The starting design was a nanobody that laid all three of its CDR loops against the loops of a pentapeptide repeat-containing protein from Nostocales.

Target: MQAAEFSNANMELTNFTGADLRGAILSASVMTKSNLHKADLTNAMVDQVNLTGADLSDAVLKEALLFRATFNNVNITGADFTDAILDKAQIKELCQKASGVNSKTNVETRNSLGCR

Starting nanobody: QVQLQESGGGLVQAGGSLTLSCAVSGLNSDYWIMGWFRQAPGKEREFVAAILAAYGLTYYTDSVKGRFTISRDNAKNTVFLQMNSLKPEDTAVYYCAAQGFRFGFRSFVRGSPAYWGQGTQVTVSS

Predicted structure:
């Protein structure tokens, strides 16, 4: 099954509410201020994506590749990052913002990131 | 079409070292999980090590941490397993394996990779 491919795309302000983006290739795209509320990004390649100002509330990012993605001013309330691939600095940053429980998976955002 | 061919197996004394190689063809993307599994006689095939090619991220089963190193040479499309401080319990047929990242890292580790090599025997004598 061929996953959606959006690498290097400009998707600023794009509405992906509830979208099925499992396995999608989003690498190096611009998704500033995009709406990813309740999107399913399981196994997605989100590496090097600019997510500044994006809404990831209640999104599922299980096993997503997030290396070098930027999260300035991102809303991650209720997002599920279980087994997502992030570096230590990204996890530290996200843990400062993390709150809530994912409505689909029932996983706490803080637990999904391994926050202390 | 993805093809994997292992080499470098052999007989070695306990405490010794070996390097396994896996020649890889047919990979057209940087978003692959590649790795090694092993199967001792009468046992289930088990995960040993994996590398996520795009960023060189590595993962190991606990029994080999600090002794084994997985690496990749992108120019030659080769995956390596450097095995140091070998023990008799490391004796097994070693298999190279690969899977697209979108099919999940956990399914790879649980032994369900999409592609397998034919295996190379490693025997560690005491």

Residues are numbered sequentially along each chain, not by an antibody scheme. All structures were computed, and every change in binding reflects a prediction about the interface rather than a measurement.

In CDR1, Y31 hydrogen-bonded to target S27 and D47 and lay against M45, D47 and L65. In CDR2, Y55 hydrogen-bonded to target D47 and Q48 and packed against D47, L65, F67 and R68, while L57 leaned on F67. In CDR3, F101 covered target N43, M45, L65 and I85. The backbone of R102 bonded to target N43, the backbones of F105 and R106 bonded to E63, and R106 formed a salt bridge with D83.

The first mutant was S29→F/F105→L. S29 had no steady contact, and F105 met target E63 through its backbone. With these mutations, the target was predicted to be held more tightly, and the mutant became the reference. L105 kept the backbone bond and F29 found no partner. Y31 gained target I25 but lost its hydrogen bonds and its contact with L65. These contacts do not clearly explain the gain.

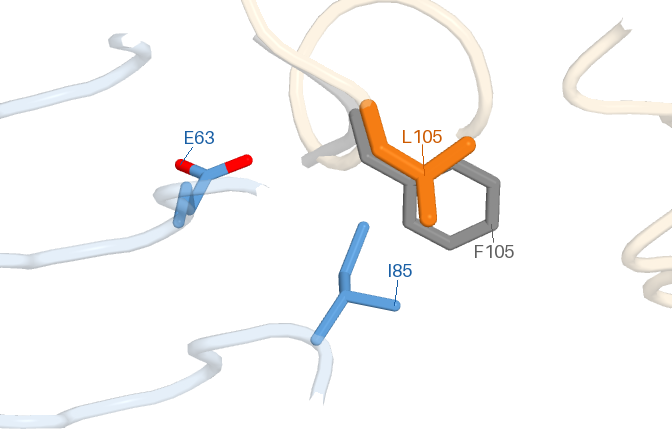
F105→L beside target E63 and I85, with the old side chain gray, the new one orange and target residues blue. In every panel, a dashed line is a polar contact in that particular model; the text counts only contacts that most of the models share.

L52→I/Y55→N/L57→I/F101→W changed L52, which rested on target L65, together with Y55, L57 and F101, which shared the patch around L65 and F67. The predicted effect on affinity was severely detrimental. No reliable pose emerged. Shortening Y55 while enlarging F101 may have spoiled the fit.

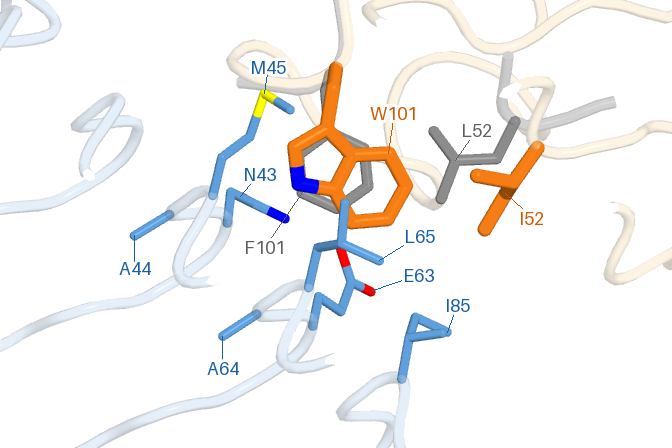
F101→W and L52→I near target M45, L65 and I85.

L52→F/L105→F/S112→G/P113→Y put rings at the contacts with target L65 and E63 and replaced two CDR3 residues that had no steady partner. The prediction was that this greatly weakened binding. The nanobody could not be placed confidently, perhaps because trading serine and proline for glycine and tyrosine loosened the loop.

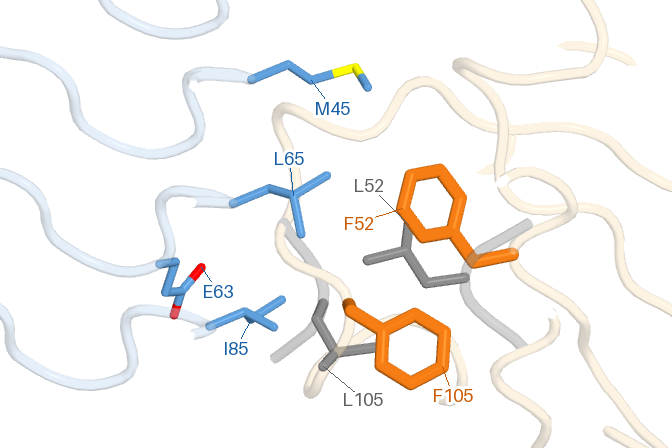
L52→F and L105→F near target M45, E63 and L65.

In D30→V/Y31→R/F101→L/G104→T, D30 had grazed target M45, Y31 had lain on I25 and M45, F101 had covered the hydrophobic patch, and G104 had skimmed N43 and E63. Predicted binding fell far below the reference, with no dependable pose. Leucine covers less surface than phenylalanine, and threonine restricts a backbone that glycine leaves free, so either may have contributed.

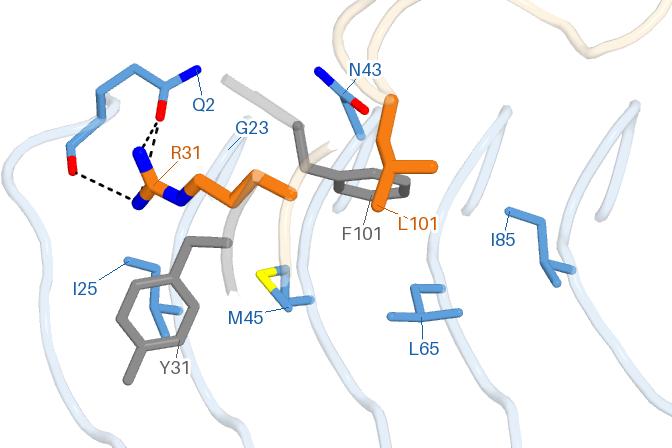
F101→L and Y31→R near target I25, M45 and L65.

Y55→F/F103→L/G104→T removed the hydroxyl from the tyrosine bonded to target D47 and Q48 and altered two residues that brushed N43. By the prediction, this probably impaired recognition badly. The pose was again uncertain. Lost hydrogen bonds and a strained CDR3 were both plausible causes.

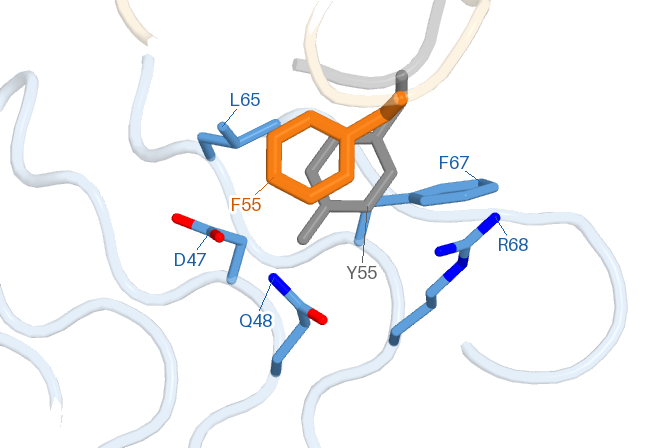
Y55→F near target D47, Q48 and F67.

D30→L/L52→W/Y55→Q/R102→Y changed the contacts with target M45, L65 and D47, along with R102, which lay on A3 and G23 and bonded to N43. This mutant was expected to bind far less avidly than the reference, and it gave no trustworthy pose. Glutamine can hydrogen-bond but lacks a ring to lay on target F67, and tryptophan may have crowded position 52.

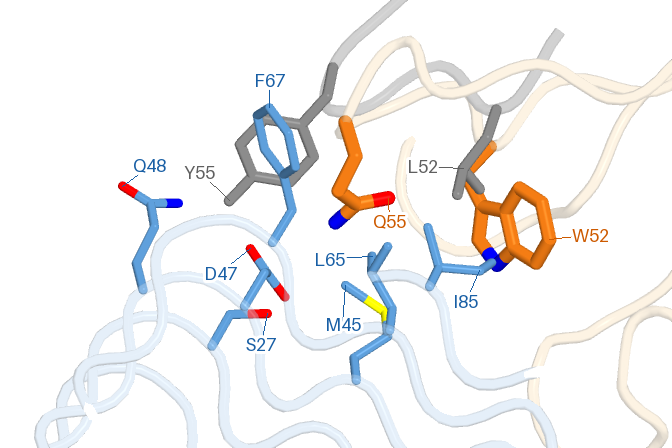
Y55→Q and L52→W near target D47, L65 and F67.

D30→F/L105→V replaced a glancing contact with target M45 and the residue whose backbone bonded to E63. The target was predicted to be held more weakly. V105 kept the bond, F30 made no steady contact, and Y55 lost target R68. The added ring apparently buried nothing to offset that shift.

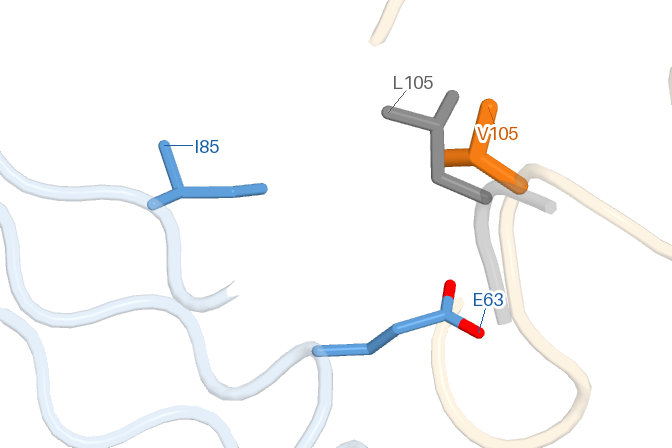
L105→V beside target E63 and I85.

Y31→A/F101→Y/F103→M altered both rings on target M45 and the one brushing N43. The computed effect on affinity was strongly unfavorable. A31 retained M45 but lost I25, and M103 had no steady partner. Y101 gained a hydrogen bond to the backbone of target E63 but gave up N43 and A44. The new bond seemingly could not repay the lost packing.

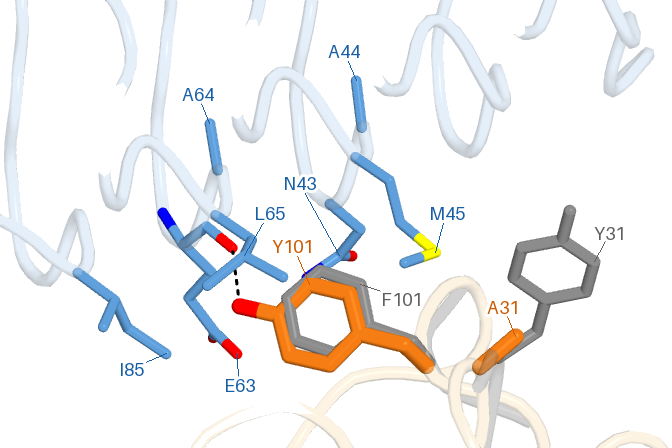
F101→Y and Y31→A near target N43, M45 and E63.

D30→N/A54→I changed the residue grazing target M45 and a CDR2 alanine with no steady contact. Binding was predicted to stay about the same, so the reference stood. N30 still grazed M45, and I54 just reached target D47 and L65, probably too lightly to matter.

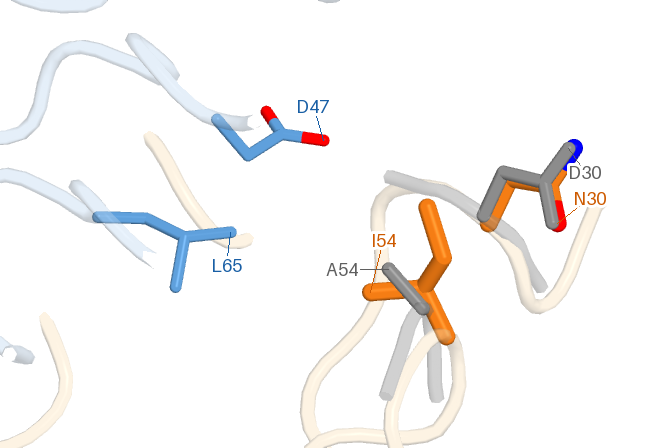
A54→I and D30→N near target D47 and L65.

Y31→L/L52→R/G104→T/R106→K touched the contacts with target I25, M45, L65 and N43, plus the salt bridge to D83. Predicted binding was much weaker than for the reference, and no convincing pose was found. A charge against target L65 seemed a poor match. This was also another failure containing G104→T, though that mutation was never tested alone.

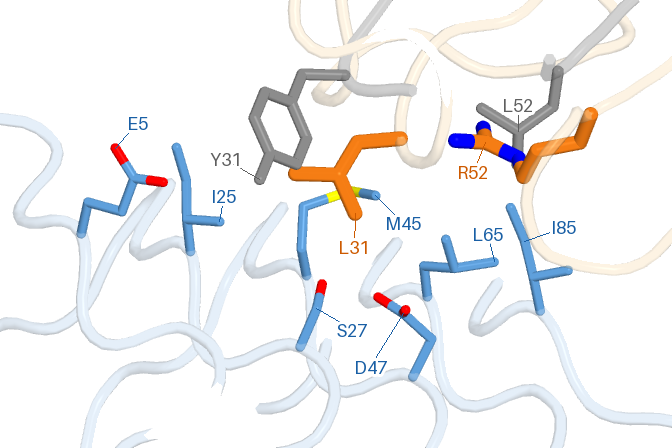
Y31→L and L52→R near target I25, M45 and L65.

Y31→R/Y55→F/L57→F changed the tyrosines on target I25 and D47 and the leucine on F67. In the model, this probably impaired recognition. R31 kept its packing and formed a salt bridge with target E5, and F57 added I85. F55, however, lost both hydrogen bonds and the contact with R68, which suggested that the hydroxyl was worth more than those additions.

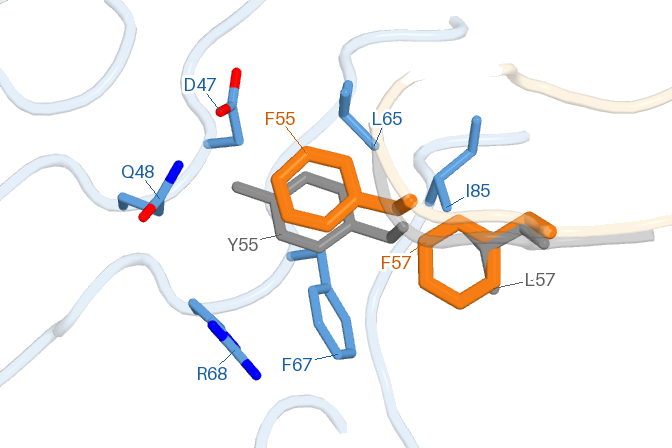
Y55→F and L57→F near target D47, Q48, F67 and I85.

Y31→I/L52→Y/Y55→V/Y59→L replaced the residues on target I25, L65 and D47, and Y59, which grazed I85. The mutant was predicted to bind much less avidly, and its placement was unresolved. Valine offered neither the reach nor the hydroxyl of Y55, one likely cost among several.

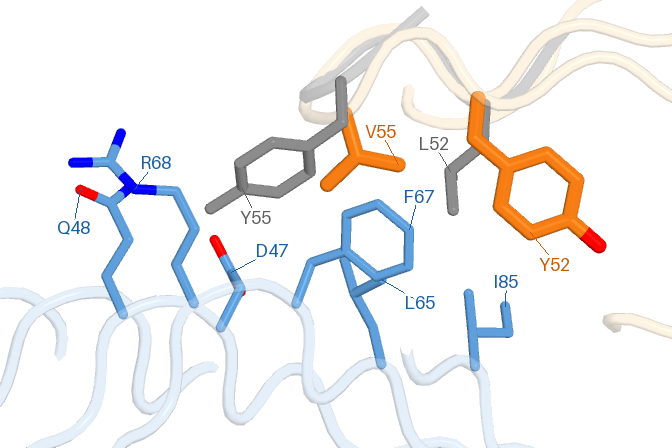
Y55→V and L52→Y, laid onto the earlier design's pose, near target D47, L65 and F67.

L52→F/L105→F revisited the contacts with target L65 and E63, this time leaving S112 and P113 alone. A weaker hold on the target was predicted. F52 added target M45, L57 reached I85 and F105 kept its backbone bond, but Y55 lost R68. The larger ring may have nudged CDR2, or returning to F105 may have undone the earlier gain. The milder loss implied that S112→G/P113→Y had done additional harm.

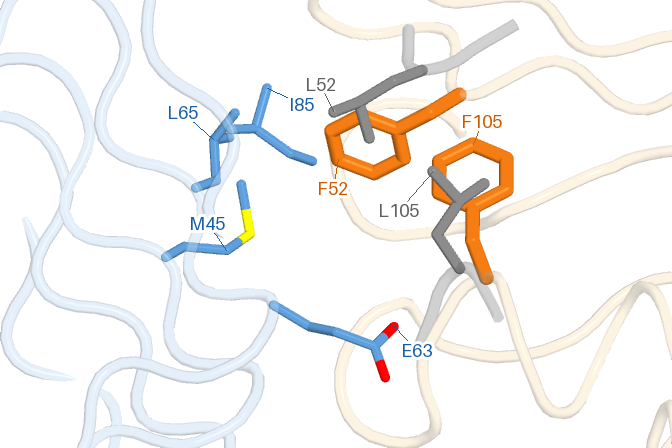
L52→F and L105→F near target M45, E63 and L65.

L57→I/G100→P/V109→L changed the residue on target F67 and two CDR3 residues without steady contacts. The expected effect on affinity was beneficial, and this became the reference. I57 still packed on F67, while P100 and L109 found no steady partners. The contacts did not explain the gain, although proline might have stiffened CDR3 in a useful shape.

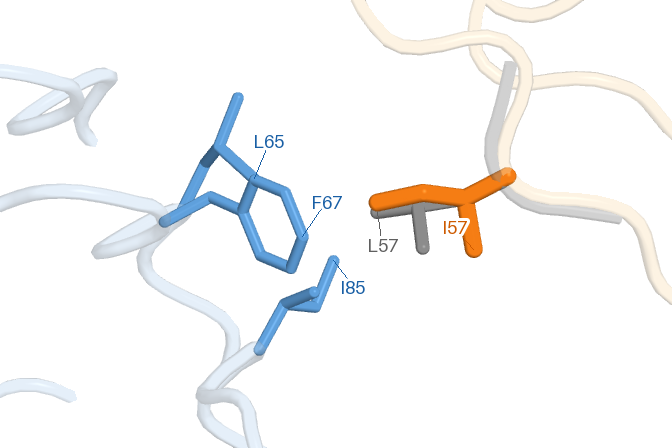
L57→I near target L65, F67 and I85.

Y31→R/R102→G/F103→G replaced the ring on target I25 and M45 and stripped the side chains lying on G23 and brushing N43. The prediction left binding essentially unchanged, and the reference was kept. R31 preserved the packing and added a salt bridge to target E5 and a hydrogen bond to S7. G102 lost G23 but still bonded to N43. Either the removed side chains mattered little or R31 compensated for them.

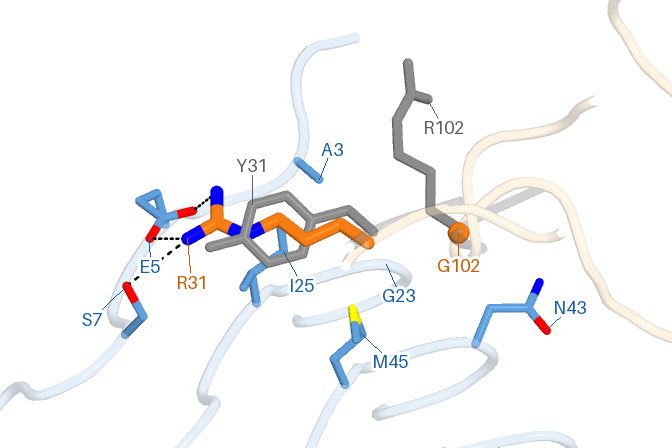
Y31→R and R102→G near target E5, S7, G23 and N43.

D30→N/W32→Y/A54→I/Q99→S changed the residue grazing target M45 and three with no steady contact. Predicted binding improved on the reference, and these mutations were kept. N30 and I54 made the same light contacts as before, and Y32 and S99 made no steady ones. Since D30→N/A54→I had been neutral in the earlier background, W32→Y or Q99→S may have helped by adjusting the loops, but neither was isolated.

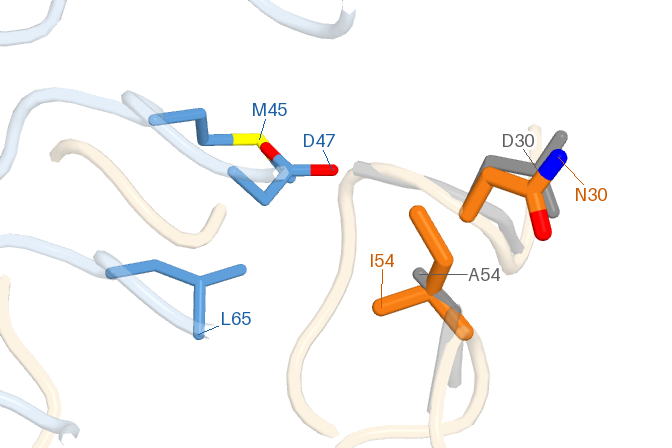
D30→N and A54→I near target M45, D47 and L65.

That mutant was the best of the run, with a confidently modelled interface and far better predicted binding than the start. It carried S29→F/D30→N/W32→Y/A54→I/L57→I/Q99→S/G100→P/F105→L/V109→L.

Final nanobody: QVQLQESGGGLVQAGGSLTLSCAVSGLNFNYYIMGWFRQAPGKEREFVAAILAIYGITYYTDSVKGRFTISRDNAKNTVFLQMNSLKPEDTAVYYCAASPFRFGLRSFLRGSPAYWGQGTQVTVSS

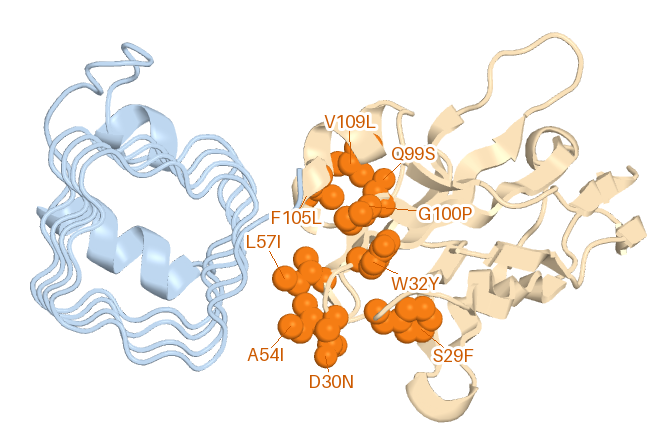
The final complex, with the target pale blue, the nanobody pale orange and side chains that differ from the start as orange spheres.

For this target, the predictions favored covering its hydrophobic M45, L65, F67 and I85 with the binder's F101, Y55 and an aliphatic residue at 57, with the Y55 hydroxyl available to target D47 and Q48. Binder position 31 suited a side chain long enough to reach target I25, tyrosine or possibly arginine. Positions 102, 105 and 106 supplied backbone bonds to target N43 and E63, with leucine preferred at 105 and R106 lying against D83.

Every mutant that replaced the binder's L52, Y55, F101 or G104 fared worse, always with other mutations present, so these are best left alone. The predicted gains came from keeping that core and changing the residues around it, many of which had no steady contact with the target.